Target, an acetyltransferase from Cyanobacteriota (possibly a single domain of it): MLLKEKESGDLIKILDVDALVNPTKNEVLGQNQAGEEEQDPEKFPKSKLVFPSGEVLPRCWTDKNYKTH

Starting antibody Fv: VH: QVQLVQSGAEVKKPGSSVKVSCKASGGTFSYTSTSWVRQAPGQGLEYLGYIHPGNGRTRYNQKFKGRVTITADKSTSTAYMELSSLRSEDTAVYYCARRQKIRGSDVILAYWGQGTMVTVSS VL: DVVMTQSPLSLPVTLGQPASISCRSSQSVVLISGENTLYWFQQRPGQSPRRLIYKASNRDSGVPDRFSGSGSGTDFTLKISRVEAEDVGVYYCMQAYVLPLTFGQGTKLEIK

The predicted pose of the binder on its target:
């Protein structure tokens, strides 16, 4: 899965989708995609990530108080 | 066949800055990151950070908070590491290293420069 | 930061005998893909580090087959099946699971 870092516009390959969708995790392990080279993995705050379209992440991924019924 | 040649040894006073260069040849500079690692005399290896010359992205080890700046000049295929507010414990050999692609995978710290001795003394 | 702990820190070995170096990480350095982000480096006296093993078990080009890496998760081992005089130096493990990259303390291999 690819997301976008808001400030840089860089694409980020998500390495831990379970952490991404878990609302109790504020960060997710990913890799900046720099042309043909993947950078070293680092933690990205979810608050600084969006979908490549620019849409914000779902509240059920980012708000630990979100409840699905 | 990537070769990395670093600038010469430097002697600096506490509180000053040092800028070490790392010139790459035999590869594609703009497509691969350059990392910096240091080694104090008789000590282990310590990561400083990296730069990707293509997009200018940098990441720094938080241990050095604001003292390390890594830059690159694509026209000369040269990466630079600048360390400011030098202290005696910054006395070390500073290495640059670059990635290698093996069977489609990027594998880090494959090619190393010869090292640059930086001595910080009063 | 991921802490990498090597043992032993000093390893005197008789020529021709095997050597084994342990590396333990403070957390798993295995990606969900199954990739072990663990590397081994050799530093001979007076030289730059040289990568020996990438991704836990893959020997770099030009590295003798007497070197092998194994392990997964948090526990990794570098083995030298028959130590030669040219193997003298310091060996470092390193993780690339999450920045900053961190190294073990080093294991100094010496000939008895």

The site on the target combined strands and loops. The strands supplied Glu5, Asp10, Leu29, Gln31 to Ala34 and Glu42 to Phe44, and the loops supplied Ser8, Leu15, Asp16 and the acidic stretch of Glu36, Glu37, Glu38, Gln39, Asp40 and Pro41.

Binder residues are marked HC (heavy chain) or LC (light chain), and unmarked residues belong to the target. Numbering is sequential along each chain and follows no antibody scheme. All structures and binding outcomes here were computed, and none was measured. Each round was built on the best design so far, called the reference, and compared with it.

Round 1 made the substitution LC V98N in CDR-L3, exchanging a small hydrophobic side chain for an amide. The starting design had no reliable placement on the target, so the valine had no known partners. Under LC V98N, predicted affinity for the target went down. The variant could not be placed reliably either, which left the loss unexplained.

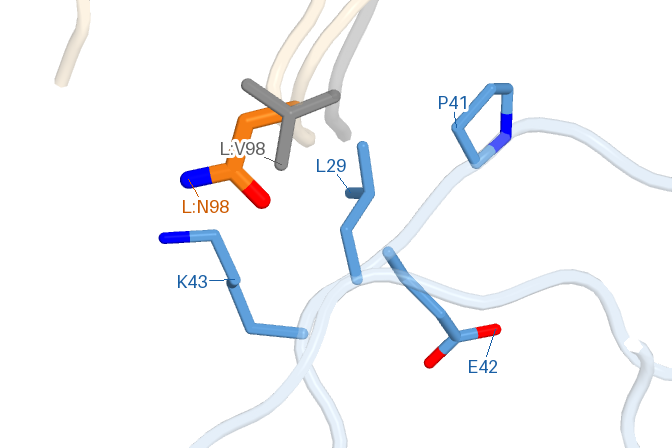
LC V98N beside target Leu29, Pro41, Glu42 and Lys43, with the old side chain in gray, the new one in orange and the target residues in blue. Only one of the repeated predictions is pictured each time, with dashes for its possible hydrogen bonds; the discussion ignores those that don't recur across predictions.

Round 2 combined HC S33R/N55M, in CDR-H1 and CDR-H2, with LC Y97L in CDR-L3. None of the original residues had assignable contacts. For this set, modelled binding was lower. Two small polar residues had grown and an aromatic ring was gone, but the pose remained uncertain and no single change could be blamed.

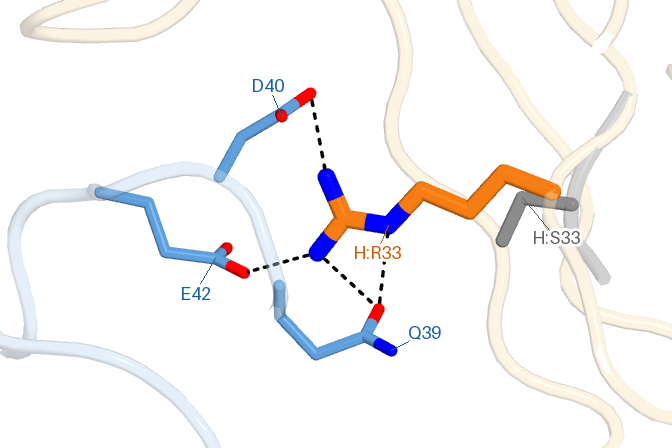
HC S33R with target Gln39, Asp40 and Glu42, the old binder overlaid on the new pose.

Round 3 tested HC R99S, replacing a long, positive CDR-H3 side chain of unknown contacts with a short hydroxyl. Our calculations indicated that HC R99S disfavored complex formation. No dependable pose emerged, although losing a positive charge could plausibly hurt against so acidic a target.

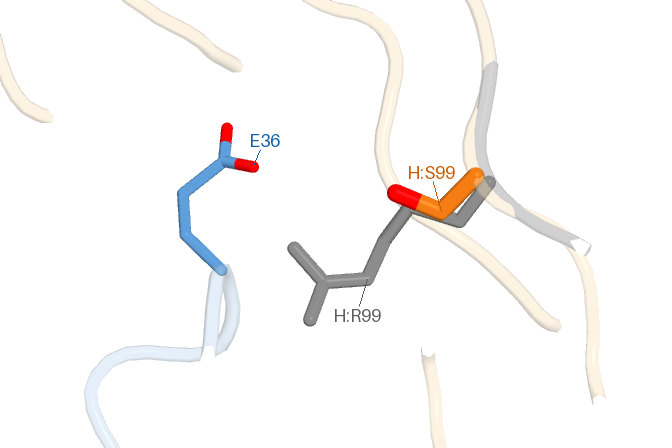
HC R99S with target Glu36, the old binder overlaid on the new pose.

Round 4 exchanged the same arginine for a neutral amide, HC R99N. If this substitution went ahead, the reference was predicted to remain the better binder. The placement was again unresolved, but two neutral replacements had now fallen short, suggesting that the charge or reach of HC Arg99 mattered.

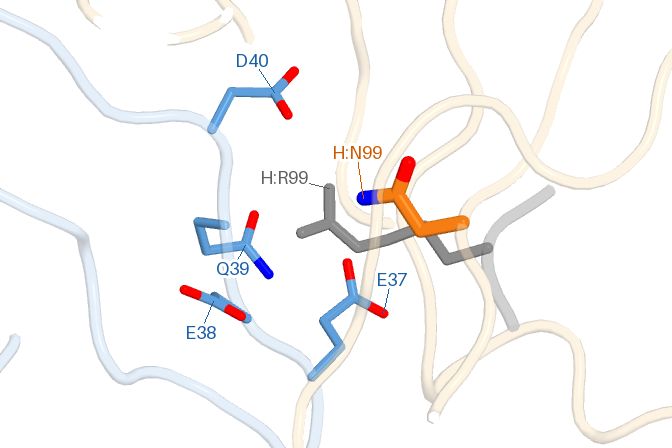
HC R99N with target Glu37, Glu38, Gln39 and Asp40.

Round 5 put two phenyl rings in CDR-H2 and an acid in CDR-L3, through HC H52F/N55F and LC V98E. The partners of the old residues were undefined. With these substitutions, computed binding came out weaker than for the reference. There was no trustworthy geometry to say why, and the starting design stayed the reference.

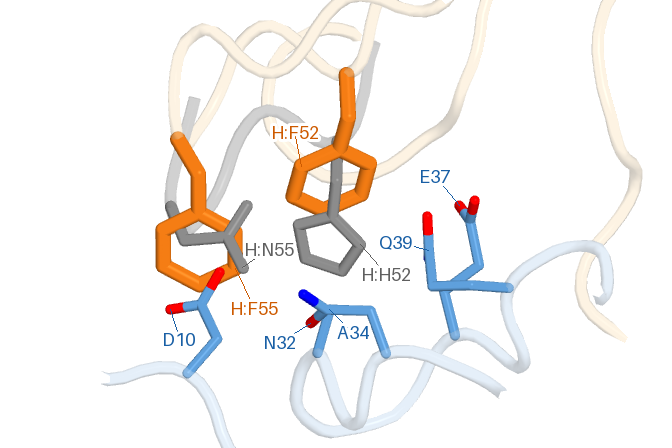
HC H52F/N55F with target Asp10, Asn32, Ala34, Glu37 and Gln39.

Round 6 joined HC Y31N in CDR-H1 to LC I32P/T37R in CDR-L1, again at positions with no assignable contacts. Under these substitutions, predicted affinity went up sharply, and the variant became the reference. The complex now had a defined pose, in which LC Arg37 formed a salt bridge with Asp40, HC Asn31 grazed Glu37 and LC Pro32 lay just within reach of Leu15. The charge pair may have anchored the acidic loop, and proline may have stiffened CDR-L1, but the three effects could not be separated.

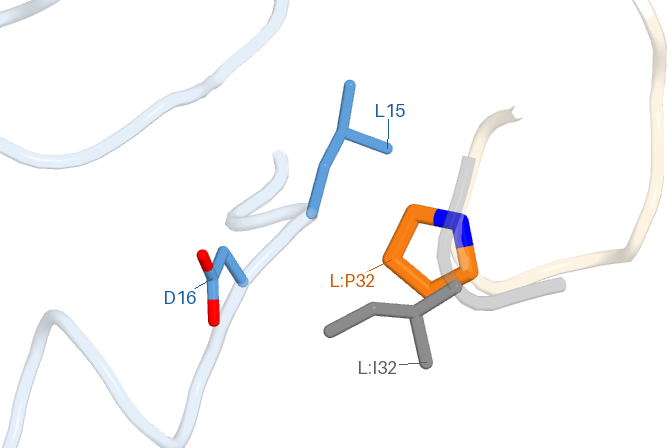
LC I32P with target Leu15 and Asp16.

Round 7 made HC D106S in CDR-H3. The aspartate had rested against Glu37, holding two negative charges close together. For HC D106S, predicted binding was higher, and the substitution was carried forward. The serine stayed against Glu37 and hydrogen-bonded to it, while HC Thr32 also came into contact with that glutamate. The likely benefit was the exchange of a repulsion for a hydrogen bond.

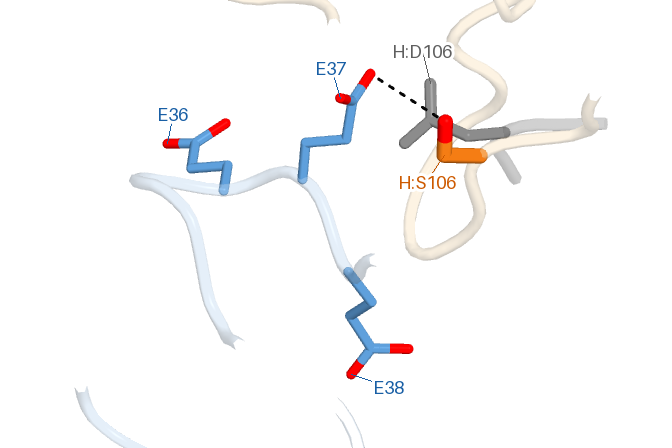
HC D106S with target Glu36, Glu37 and Glu38.

Round 8 tested HC T32Y/R59N with LC L31I. HC Thr32 had touched Glu37, HC Arg59 in CDR-H2 had formed salt bridges with Glu5 and Glu42, and LC Leu31 had leaned on Leu15. Our calculations indicated that the set strongly disfavored complex formation.

HC Tyr32 still met Glu37, but HC Asn59 offered only a hydrogen bond to Glu42, and LC Ile31 merely brushed Leu15 and Pro41. A new hydrogen bond from HC His52 to Glu37 and closer packing of LC Pro32 against Leu15 did not compensate. The missing salt bridges were a plausible cost, though that substitution was not tested alone.

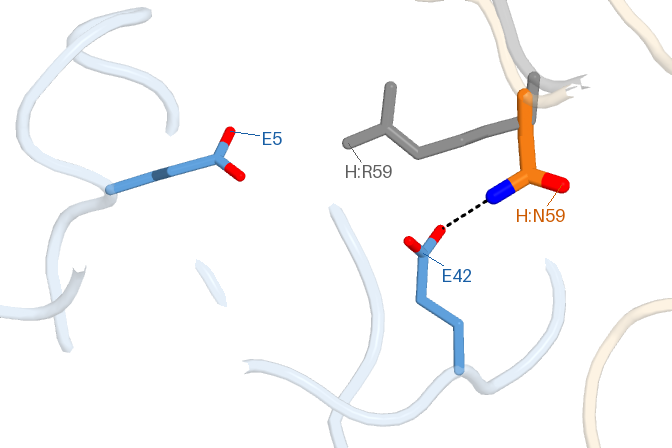
HC R59N with target Glu5 and Glu42.

Round 9 combined HC N55R/K101Y with LC A96Y. HC Asn55 had hydrogen-bonded to Asn32. HC Lys101 in CDR-H3 had only skimmed Glu36, as LC Ala96 in CDR-L3 had Asp40 and Pro41. If these substitutions went ahead, the reference was expected to be by far the better binder.

HC Arg55 paired with Asp10 and lay against Ala34, HC Tyr101 packed against Glu36, and LC Tyr96 scarcely reached Pro41. HC Arg99 gained contact with Gln39, but HC Ser33 lost its hydrogen bond to that residue, HC Tyr50 lost its packing there, and HC His52 came away from Glu37. Three larger side chains may together have disturbed the fit around the loop, outweighing the added salt bridge.

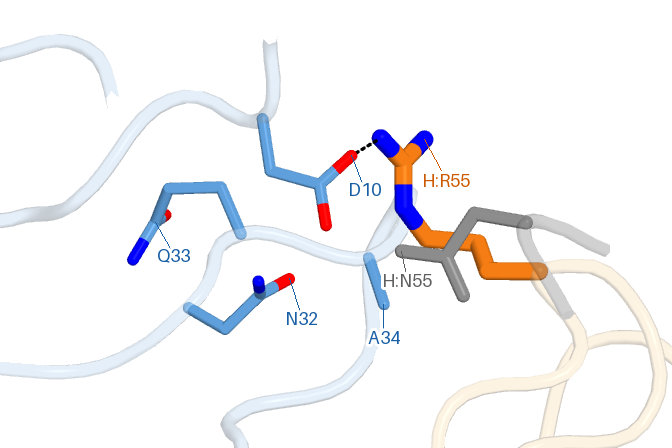
HC N55R with target Asp10, Asn32, Gln33 and Ala34.

Round 10 made HC T32L with LC Y97A/V98Y. HC Thr32 had contacted Glu37, both LC residues had rested on Leu29, and LC Val98 had also met Glu42. With this set, modelled binding came out far weaker than for the reference. The binder could no longer be placed with confidence. Disruption of the hydrophobic contact at Leu29 was one possible cause, but there were no reliable new contacts to check it against.

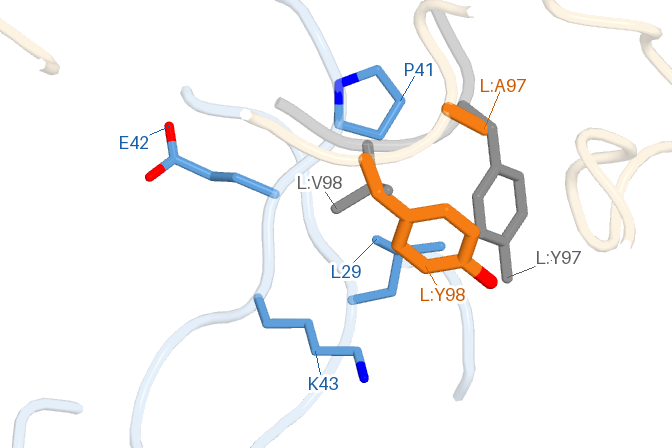
LC Y97A/V98Y with target Leu29, Pro41, Glu42 and Lys43.

Round 11 tested HC N55F alone, replacing the amide that hydrogen-bonded to Asn32. Under HC N55F, computed affinity went down. The ring settled against Ala34 and Gly35, while HC Arg57 lost its salt bridge with Glu42 and HC Thr32 its contact with Glu37. Nonpolar packing apparently did not repay the polar interactions given up.

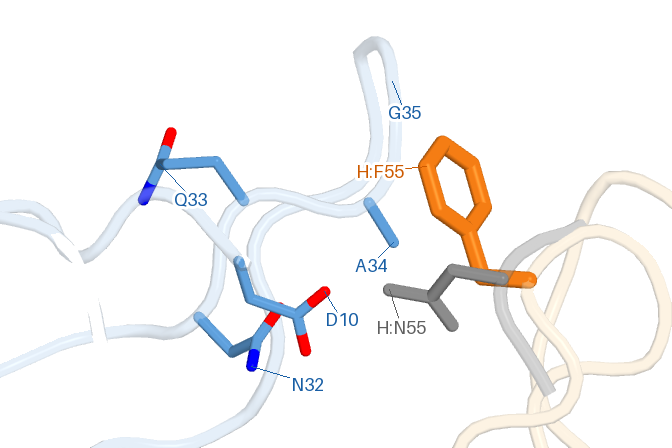
HC N55F with target Asp10, Asn32, Gln33, Ala34 and Gly35.

Round 12 made HC S106P, at the serine that touched and hydrogen-bonded to Glu37. For HC S106P, predicted binding was much lower. The proline made no lasting contact with the target. It has neither a hydroxyl nor a backbone NH to donate, and its ring may also have bent CDR-H3 unfavorably. Read with round 7, this suggested that the position needed more than the absence of a negative charge.

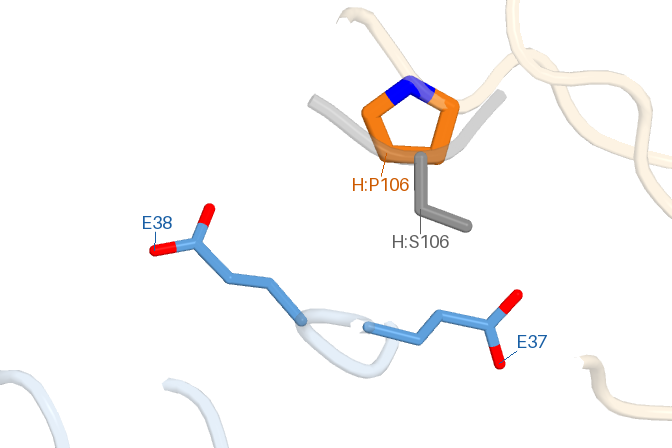
HC S106P with target Glu37 and Glu38.

Round 13 tested HC T32V/H52Y/A110Y, one change in each heavy-chain CDR. HC Thr32 had packed against Glu37 and HC His52 against Ala34 and Glu37, while HC Ala110 had no persistent partner. Our calculations indicated that the combination disfavored complex formation. HC Val32 made only marginal contact with Glu37, HC Tyr52 kept the packing and added a hydrogen bond to the Ala34 backbone, and HC Tyr110 found no stable partner either. These contacts did not clearly explain the decline.

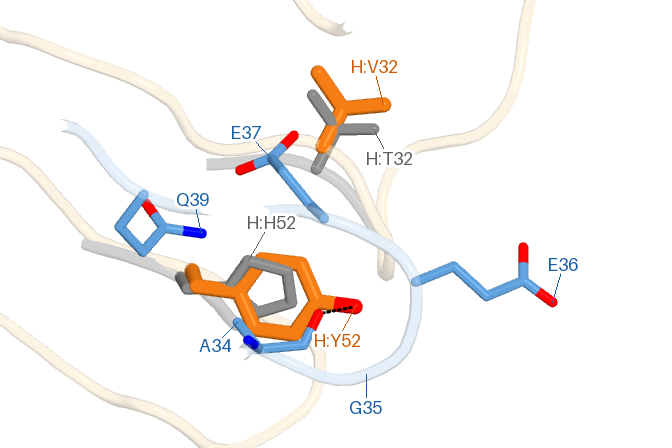
HC T32V/H52Y with target Ala34, Gly35, Glu36, Glu37 and Gln39.

Round 14 made HC I108S in CDR-H3, where the isoleucine had lightly brushed Asp40. If HC I108S went ahead, the reference was predicted to be outperformed, and so the variant took its place. The serine hydrogen-bonded to Asp40, and HC Arg99 gained packing against Gln39. A small hydroxyl probably suited the carboxylate better than a branched hydrocarbon did.

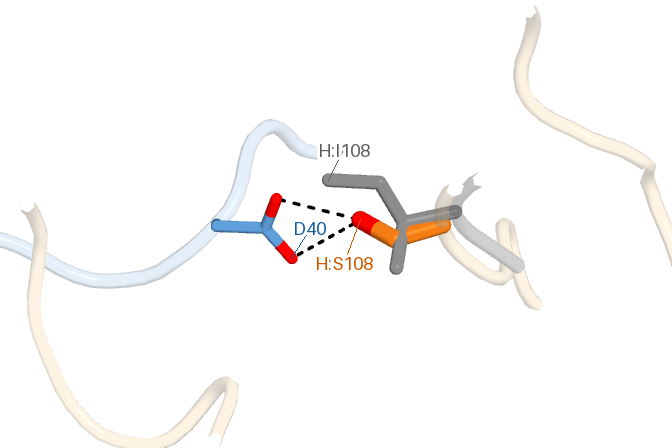
HC I108S with target Asp40.

Round 15 reversed a charge with HC R99E. The arginine had lain along Glu37 and Gln39, hydrogen-bonded to the Glu38 backbone and formed a salt bridge with Asp40. With HC R99E, computed binding came out far weaker than for the reference. The glutamate retained only a faint contact with Gln39. HC Lys101 moved against Glu37, but HC Thr32 lost its packing there and HC Ser33 its hydrogen bonds to the same residue. An acid facing the acidic loop was probably repelled, loosening the hold of CDR-H1 as well.

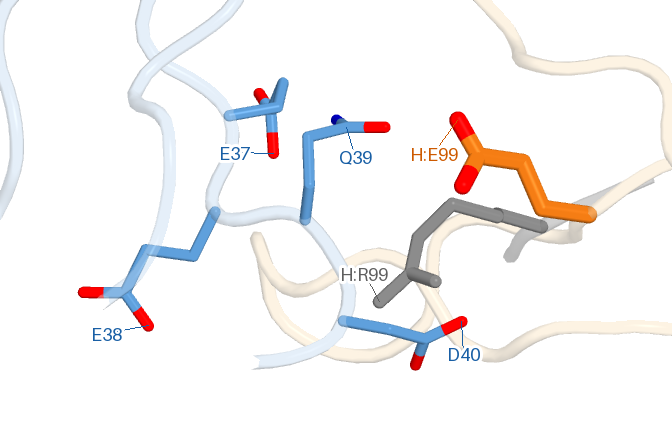
HC R99E with target Glu37, Glu38, Gln39 and Asp40.

Round 16 tested HC S108H, placing an imidazole where the serine had hydrogen-bonded to Asp40. Under HC S108H, predicted affinity went down steeply. The histidine still bonded to Asp40 and also packed against it, while HC Tyr50 gained a hydrogen bond to Gln39 and HC Arg99 a salt bridge with Glu37. However, HC Thr32 parted from Glu37, HC His52 from Ala34 and HC Asn55 from Asn32. The larger ring may have preserved its own bond at the price of shifting the other heavy-chain loops.

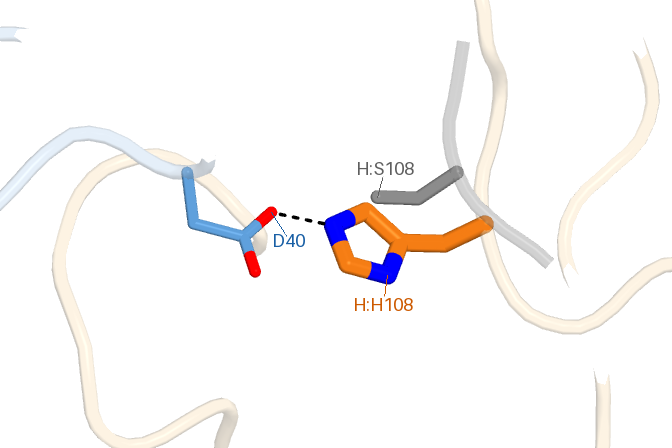
HC S108H with target Asp40.

Round 17 combined HC S33F/N55F with LC R37Q. HC Ser33 had hydrogen-bonded to Glu37 and Gln39, HC Asn55 had bonded to Asn32 and touched Ala34, and LC Arg37 had paired with Asp40 while resting on Pro41. For this set, modelled binding was much lower.

HC Phe33 spread over Ala34, Glu37, Glu38 and Gln39, HC Phe55 met Ala34 and Gly35, and LC Gln37 had no consistent contact. Hydrogen bonds appeared from HC Thr32 to Glu37, HC Tyr50 to Glu42 and HC Arg57 to Ser8, but HC Arg57 lost its bridge to Glu42 and LC Leu31 left Leu15. Trading charge pairs and well-placed hydrogen bonds for bulk was the likely problem, though the share of each substitution was unknown.

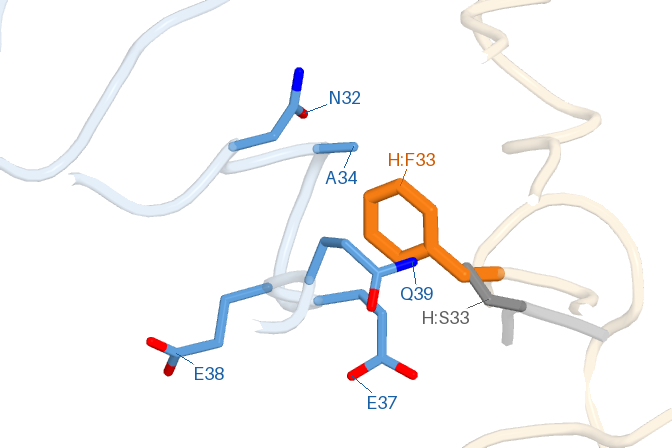
HC S33F with target Asn32, Ala34, Glu37, Glu38 and Gln39.

Round 18 made HC R99Y, putting a neutral aromatic in place of the arginine that engaged Glu37 through Asp40. Our calculations indicated that HC R99Y strongly disfavored complex formation. The tyrosine touched and hydrogen-bonded to Asp40 alone, while HC Asn55 lost its bond to Asn32 and LC Pro32 its contact with Asp16. As with serine, asparagine and glutamate, the replacement seemed to lack the mix of positive charge and flexible reach that suited this loop.

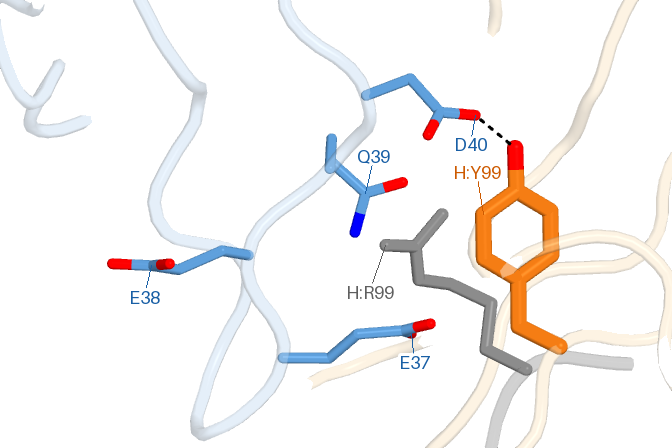
HC R99Y with target Glu37, Glu38, Gln39 and Asp40.

The best design of the series was the round 14 variant, carrying HC Y31N/D106S/I108S and LC I32P/T37R. It ranked far above the start in predicted binding, and its interface was modelled with confidence.

Its sequence: VH: QVQLVQSGAEVKKPGSSVKVSCKASGGTFSNTSTSWVRQAPGQGLEYLGYIHPGNGRTRYNQKFKGRVTITADKSTSTAYMELSSLRSEDTAVYYCARRQKIRGSSVSLAYWGQGTMVTVSS VL: DVVMTQSPLSLPVTLGQPASISCRSSQSVVLPSGENRLYWFQQRPGQSPRRLIYKASNRDSGVPDRFSGSGSGTDFTLKISRVEAEDVGVYYCMQAYVLPLTFGQGTKLEIK

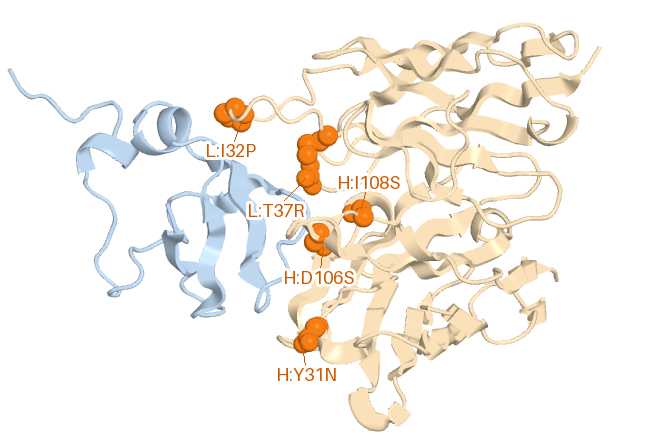
The whole final complex, with the target in pale blue, the binder in pale orange and the side chains that differ from the start as orange spheres.

Overall, the predictions favored a binder that met the target's acidic loop with positive charges and small hydrogen-bonding side chains. The best-supported choices, each tested by single substitutions, were arginine at HC 99 spanning Glu37 to Asp40, serine at HC 106 for Glu37, serine at HC 108 for Asp40 and, on the neighbouring strand, asparagine at HC 55 for Asn32.

The remaining preferences rested on combined substitutions or modelled contacts alone. HC Thr32 and HC Ser33 gave Glu37 small polar neighbours, with the rings of HC Tyr50 and HC His52 packed nearby. Basic residues matched the acids: HC Arg57 and HC Arg59 at Glu5 and Glu42, the former also at Asp10, HC Lys101 at Glu36, and LC Arg37 at Asp40. The light chain added largely nonpolar packing, with LC Leu31 and LC Pro32 on Leu15, LC Tyr97 and LC Val98 on Leu29, and LC Leu99 and LC Leu101 against Asp40. LC Leu99 also made a backbone hydrogen bond with Pro41.

The predictions disfavored acids facing the acidic loop, neutral replacements for HC Arg99, proline at HC 106, and bulky side chains at HC 55 or HC 108. They also argued against judging a substitution by its own new contacts, since several variants that gained one lost others across the interface and ranked lower.